# Nanobody design against a Bacteroidota cAMP-binding domain

The target was a Bacteroidota cAMP-binding domain, from CRP or a regulatory subunit of cAMP-dependent protein kinases.

Target sequence: MIDNFERFITSETACTKDEVKLICSLATEKKLRRRQLLMHEGEVCRFKAFVIKGLLRTYRTGDDGAEYNMRFAVENGWMLDTESYNSQLPSKYNIEALEDTAVLLWSRETMDKIFEAVPAFRSYSEKLKTSSHDANLNRILMNISYTAEEKYQEFVTSFPDVFRRIPLHMVASYLGVSRETLSRIRHAQLKRQKEFNDNGQQ

Starting nanobody, numbered sequentially along the chain: QVKLEESGGGLVQAGGSLRLSCAASGSISSINSMGWFRQAPGKEREFVADITWDSGSTYYADSVKGRFTIYRDNYKNTVYLQMNSLKPEDTAVYYCNAESIAAAPDYWGQGTQVTVSS

Predicted starting complex, target first:
Amino acid sequence: MIDNFERFITSETACTKDEVKLICSLATEKKLRRRQLLMHEGEVCRFKAFVIKGLLRTYRTGDDGAEYNMRFAVENGWMLDTESYNSQLPSKYNIEALEDTAVLLWSRETMDKIFEAVPAFRSYSEKLKTSSHDANLNRILMNISYTAEEKYQEFVTSFPDVFRRIPLHMVASYLGVSRETLSRIRHAQLKRQKEFNDNGQQ
Amino acid sequence: QVKLEESGGGLVQAGGSLRLSCAASGSISSINSMGWFRQAPGKEREFVADITWDSGSTYYADSVKGRFTIYRDNYKNTVYLQMNSLKPEDTAVYYCNAESIAAAPDYWGQGTQVTVSS
């Protein structure tokens, strides 16, 4: 619902209600069925997407046919391939709906006009870029220094909404951990939780 | 609830082949992937192969790549594991597995014994 976008942006930015209505008026709404692609590998990313409802992933299919998950976006999240969007060169990635999903889309040209007309929204965008940069650095640190169990726990803690909505093999792909290793870790976690619940119930 | 029923296990000589079947029933719309795990006596259950339900993408443990093929029947809600070039090391109880989401426990079948004689 567009009203949810307006409420979210109004609460997260210094934009006025009239400014948020302007931003919404320039969007194109798109609905995706589960497993539909918003963008195919090899296409240029010409948009920014805001998730009204549903779940998107960014992934690449390797030469071996395996899928490598790069990023997820749930409600109130943004999705694009920033490198392709900025460079206007073909994307290395697919963007796919993992659920029935509704998004708002702005073209690059429309977003540039919005940034000129609504400085508060530009400020919001710069804050998002900084947060994304910090998250990417943290992911590099995790890949370098975390055990598989630490990676799993960090995912569960940092992305509880995604964790509750995607299968384990996509978590494994995102973390760069084998499905077998994560299955063992999850089993141990479920066993520990069961033992805690049994012991803690009086 | 999802119910999984395995079949196709048995005794086979080394170098032989078997095909396992797993039929899913119940709340099958919630399934994101189906596959196979195996457990030899005294060992932990280990991943064998998996197929995503909608896309058909397949994943294999290194120990079975090139010998095992997982595939699905478009009409029967059934996943098959074709096991070729079987080795004594493949001897195990094979369990069908269905995954919905990472936060929830998987669904499991009762298991079917595969025995590969040397």

Every structure and outcome here was predicted by computation rather than measured.

## 1. Position 33, tryptophan

When S to W at position 33 was applied, binding was predicted to weaken, and the starting design remained the parent, the best design so far. Binder S33, in CDR1, had only grazed target H169. The variant could not be placed reliably, perhaps because the large indole ring lacked room.

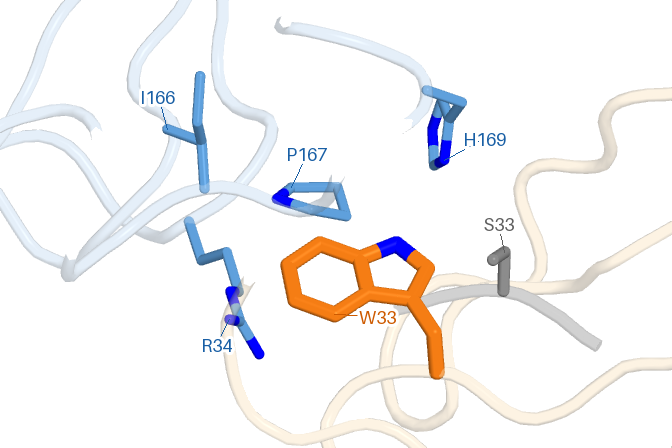
S to W at position 33, with the old side chain gray, the new one orange, and target R34, I166, P167 and H169 blue. Only one of the repeated predictions is pictured each time, with dashes for its possible hydrogen bonds; only those that persist from model to model count as bonds in the text.

## 2. Position 32, isoleucine

What N to I at position 32 produced was weaker predicted binding. In the parent, this CDR1 asparagine hydrogen-bonded to target R34 and rested against target P167. The variant's placement was uncertain, but an isoleucine side chain cannot hydrogen-bond, which may explain the loss.

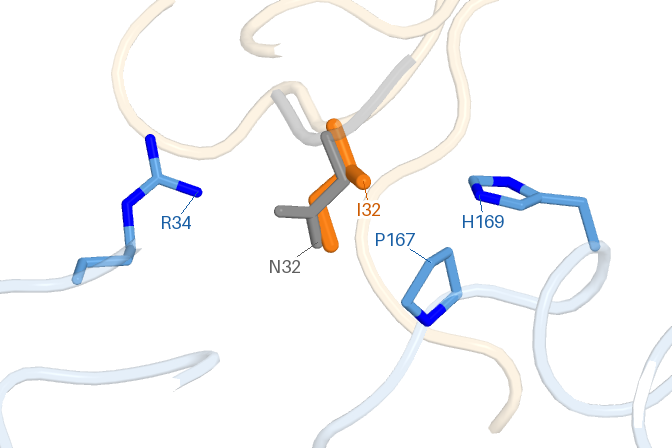
N to I at position 32, beside target R34, P167 and H169.

## 3. Position 33, arginine

With R replacing S at position 33, affinity was estimated to be lower than the parent's. No dependable model showed what replaced serine's light contact with target H169. Arginine and tryptophan differ in chemistry but are both large, so size was the simplest shared explanation.

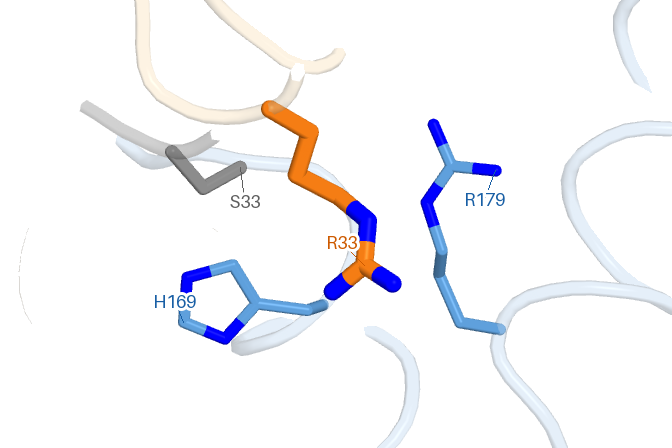
S to R at position 33, near target H169 and R179.

## 4. Positions 32, 57 and 105

Following N to D at position 32, S to P at position 57 and P to S at position 105, the complex showed impaired predicted binding and no clear arrangement. Binder N32 had hydrogen-bonded to target R34, binder S57 to target E67, and binder P105 had leaned on target L190. With all three CDRs altered, no single swap could be blamed.

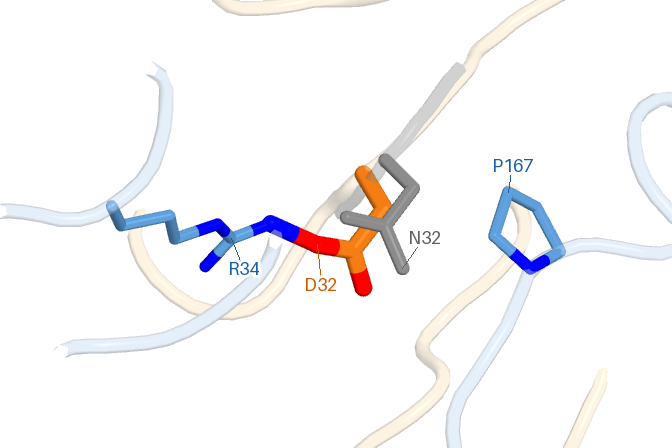
N to D at position 32, with target R34 and P167.

## 5. Position 52, aspartate

For T to D at position 52, the computed effect on binding was favorable. The CDR2 threonine had scarcely reached target H169. Aspartate lay against that histidine, hydrogen-bonded to it and formed a salt bridge with target R35. These gains apparently outweighed the nearby like charge of target E67. This variant became the parent.

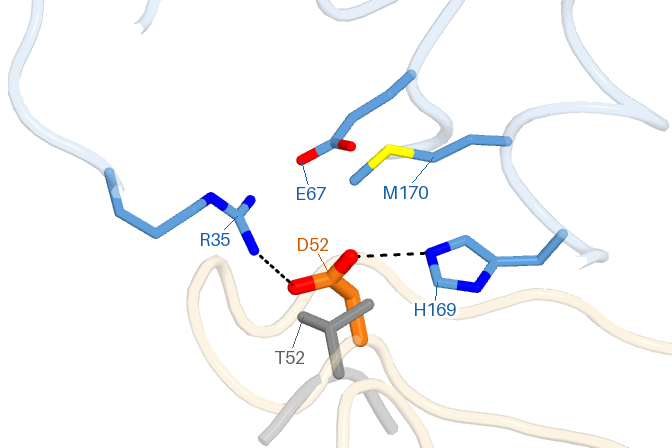
T to D at position 52, among target R35, E67, H169 and M170.

## 6. Position 57, asparagine

When S to N at position 57 was applied, the hold on the target was expected to weaken. The parent's CDR2 serine sat against target E67, hydrogen-bonding to it and to the backbone of target G65. Asparagine is also polar, but its larger amide may not have matched that geometry; the model left its position unresolved.

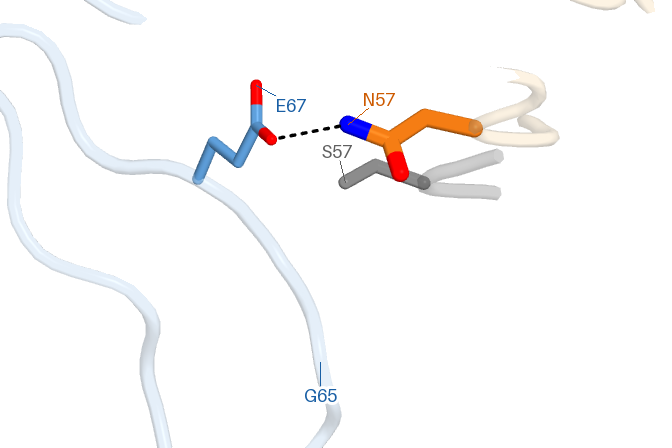
S to N at position 57, beside target G65 and E67.

## 7. Position 101, tryptophan

Swapping I to W at position 101 produced weaker modelled binding. The isoleucine, in CDR3, had lain along target R164, R165 and I166. The variant found no trustworthy fit, possibly because this stretch could not accommodate a broad, rigid ring.

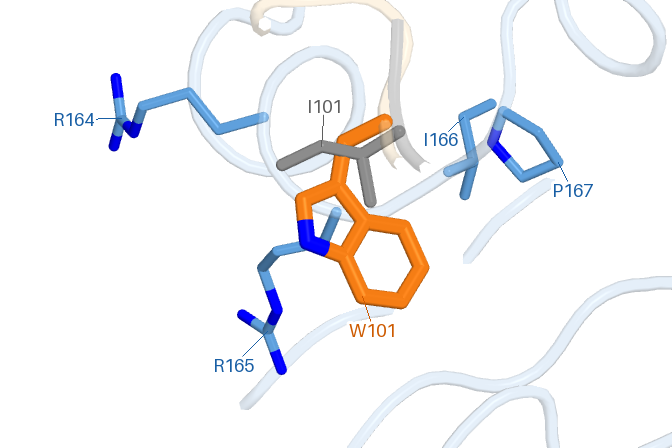
I to W at position 101, along target R164 through P167.

## 8. Position 103, leucine

For A to L at position 103, affinity was estimated to be far below the parent's. The CDR3 alanine had nestled against target F163 and R164. Leucine may have crowded the loop as it sat in this parent, though the variant's structure was too uncertain to tell.

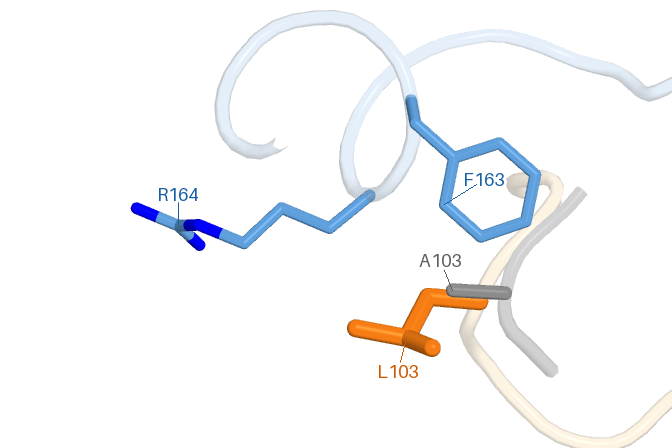
A to L at position 103, beside target F163 and R164.

## 9. Position 99, glycine

Following E to G at position 99, predicted binding was severely impaired, and no reliable complex emerged. This CDR3 glutamate had formed a salt bridge with target R179, hydrogen-bonded to the backbone of target L168 and pressed against target P167 and L168. Glycine removed the side chain and added flexibility, either of which could have been costly.

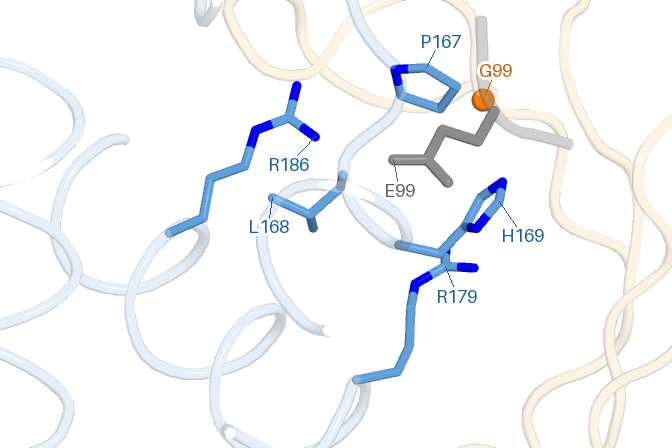
E to G at position 99, with target P167, L168, H169, R179 and R186.

## 10. Position 54, glutamate

For D to E at position 54, the computed effect on binding was about nil, and the parent was kept. The CDR2 aspartate had formed salt bridges with target R34 and R35. Glutamate bridged only to R34 but still lay against R35, suggesting that either acid could serve here.

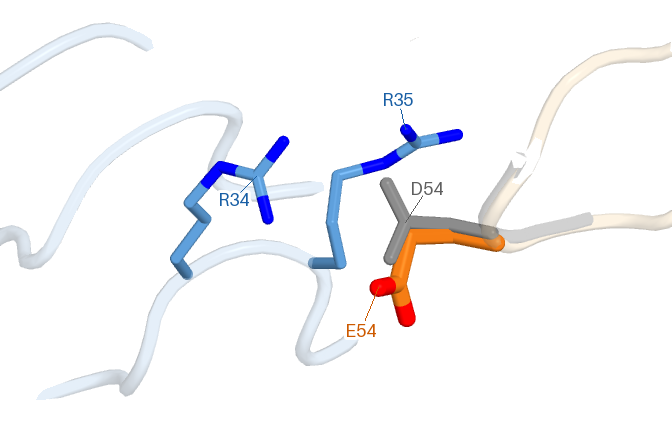
D to E at position 54, beside target R34 and R35.

## 11. Position 52, glutamate

When D to E at position 52 was applied, binding was predicted to weaken. Aspartate had engaged target R35 and H169, whereas glutamate could not be placed with confidence. The charge was unchanged, so the extra methylene probably mattered, perhaps by carrying the carboxylate past its partners or toward target E67.

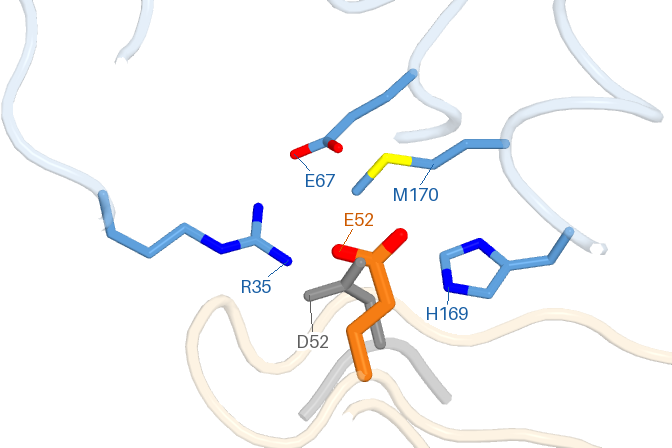
D to E at position 52, among target R35, E67, H169 and M170.

## 12. Position 33, isoleucine

What S to I at position 33 produced was much weaker predicted binding, with no settled orientation. Serine's faint contact with target H169 did not explain so large a drop. Aromatic, charged and branched replacements had now all fared poorly, suggesting that this position needed to stay small.

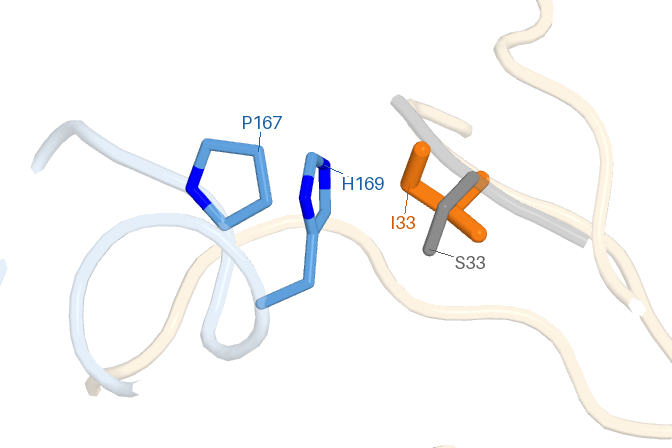
S to I at position 33, near target P167 and H169.

## 13. Positions 57, 58 and 59

With S to T at position 57, T to W at position 58 and Y to N at position 59, estimated affinity fell below the parent's. Binder T57 only brushed target E67, lacking serine's hydrogen bonds. Binder Y59 had rested on target A66 and H169 and hydrogen-bonded to the backbone of target E67, but neither N59 nor W58 of the variant held a lasting contact.

New contacts elsewhere, including a salt bridge from binder E44 to target R184, apparently did not compensate. The swaps' individual costs could not be separated.

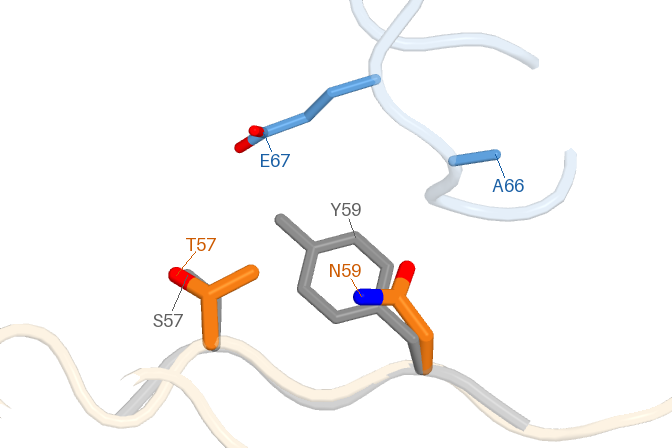
S to T at position 57 and Y to N at position 59, near target A66 and E67, with the old binder laid onto the new pose.

## 14. Position 55, glycine

Following S to G at position 55, the complex showed impaired modelled binding and an uncertain geometry. The CDR2 serine had hydrogen-bonded to target E67. Losing its hydroxyl, or loosening the loop around binder D52 and D54, could have been responsible.

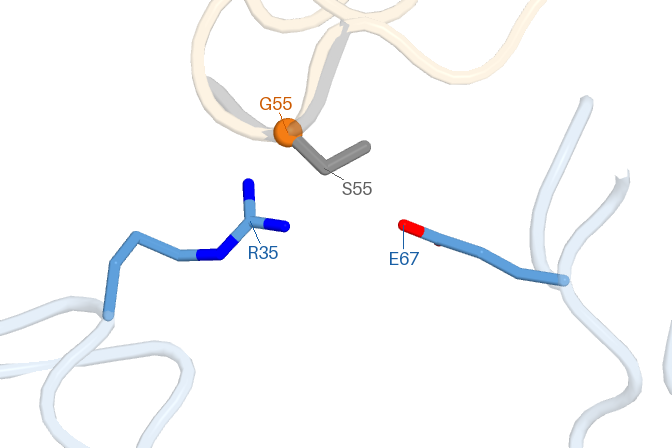
S to G at position 55, near target R35 and E67, with the variant laid onto the earlier design's pose.

## 15. Position 106, glutamate

For D to E at position 106, the computed effect on binding was strongly unfavorable. The CDR3 aspartate had formed a salt bridge with target R186. The variant gave no dependable structure, so a poor fit of the longer acid within this parent's loop remained a guess.

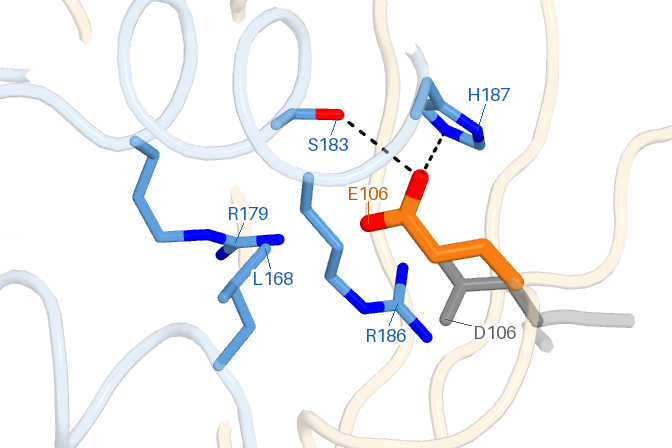
D to E at position 106, with target L168, R179, S183, R186 and H187.

## 16. Positions 34, 101 and 104

When M to I at position 34, I to S at position 101 and A to D at position 104 were applied, binding was predicted to strengthen greatly. Binder residue 34, in CDR1, had no persistent target contact before or after. Binder S101 gave up isoleucine's packing with target I166, stayed against target R164 and R165, and gained a hydrogen bond to the R164 backbone. Binder D104 only skimmed target R164 and R186, though its charge may have suited them.

Elsewhere, binder E44 gained a salt bridge with target K191, and binder I31 and Y59 gained hydrogen bonds to target R34 and H169, respectively. Some packing was lost, as was a like-charge approach between binder E46 and target E180. No swap could be credited alone, and all three passed into the new parent.

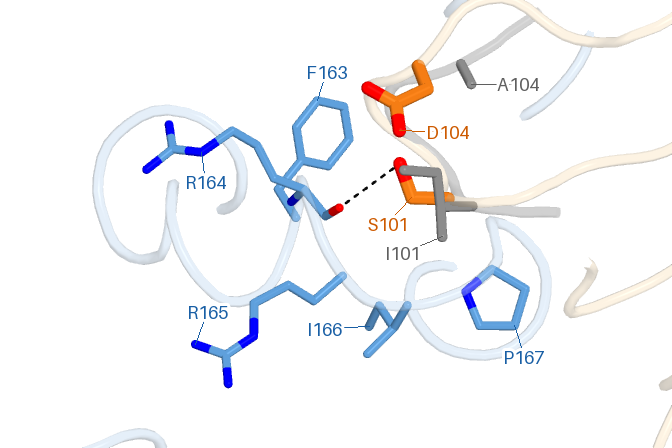
I to S at position 101 and A to D at position 104, along target F163 through P167.

## 17. Position 106, glutamate

What D to E at position 106 produced in this parent was tighter predicted binding, and the swap was carried forward. Glutamate lost aspartate's salt bridge with target R186 and made no stable contact itself. However, binder P105 settled against target R186 and L190, and binder A102 gained a backbone hydrogen bond with target F163. Binder S57 and E99 lost hydrogen bonds to target E67 and L168, respectively.

The contacts did not clearly explain the net gain. The reversal from variant 15 suggested that the intervening swaps had changed what CDR3 could accommodate.

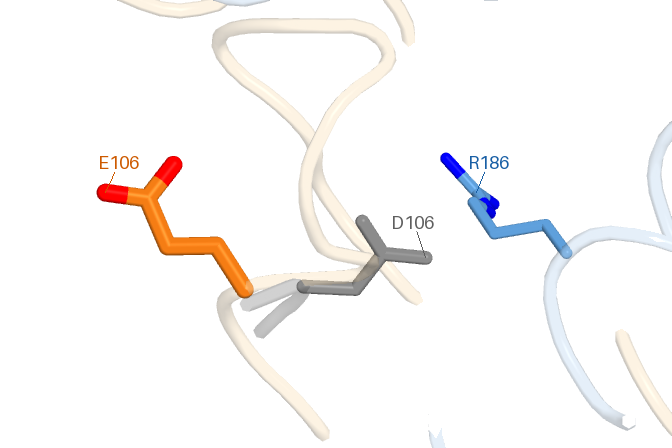
D to E at position 106, with target R186.

## 18. Position 103, leucine

For A to L at position 103, affinity was now estimated to be close to the parent's, and alanine was kept. Leucine retained contact with target F163 but not R164, and binder P105 left target L190. A swap that had been very costly in variant 8 was tolerated in this background.

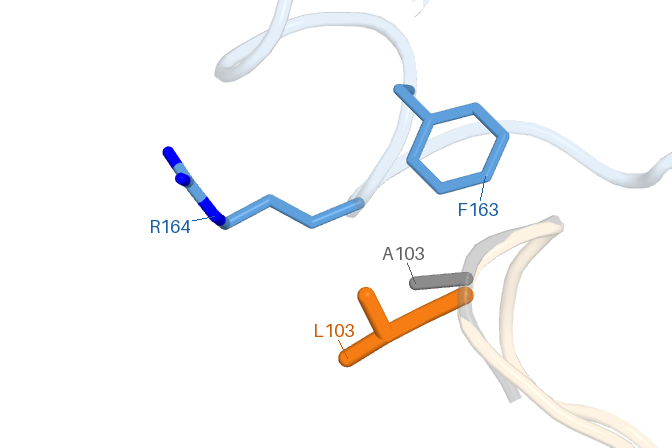
A to L at position 103, near target F163 and R164.

## The best design and what the target favored

Variant 17 was the best overall, with a confidently modelled interface and far better predicted binding than the start. It carried M to I at position 34, T to D at position 52, I to S at position 101, A to D at position 104 and D to E at position 106.

Final sequence: QVKLEESGGGLVQAGGSLRLSCAASGSISSINSIGWFRQAPGKEREFVADIDWDSGSTYYADSVKGRFTIYRDNYKNTVYLQMNSLKPEDTAVYYCNAESSAADPEYWGQGTQVTVSS

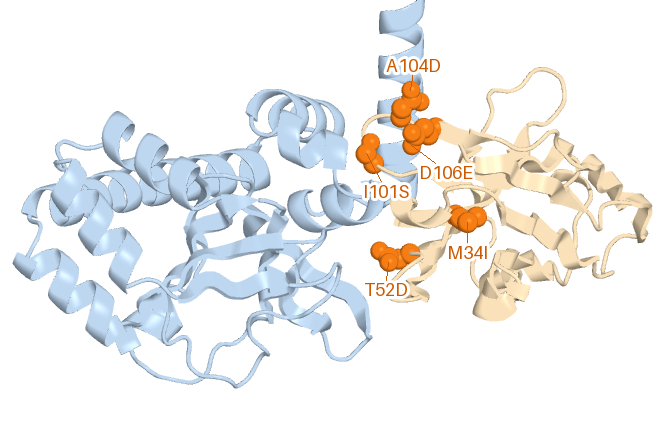
The final complex, with the target pale blue, the binder pale orange and side chains that differ from the start as orange spheres.

The predictions favored well-placed acids facing an arginine-rich surface. Binder D52 and D54 engaged the target's R34–R35 loop, with aspartate preferred at 52 and either acid accepted at 54. Binder E99 bridged target R179 and R186, while binder D50 and framework E44, neither of them varied, paired with target R179 and K191, respectively.

Around these charges, the models favored a polar N32, small serines at binder positions 33, 55 and 57, and a compact CDR3 tip. There, binder S101, A102 and A103 met target F163, R164, I166 and L168 through packing and backbone hydrogen bonds, while binder P105 covered target R186 and L190. The aromatic binder residues F47 and Y59 added packing around target R179.

The predictions argued against bulk at binder position 33, isoleucine at 32, tryptophan at 101, glycine at 55 or 99, and the combined replacement tried at 57 to 59. Preferences at 103 and 106 depended on the parent, so rejected swaps there were worth revisiting once the surrounding sequence had changed.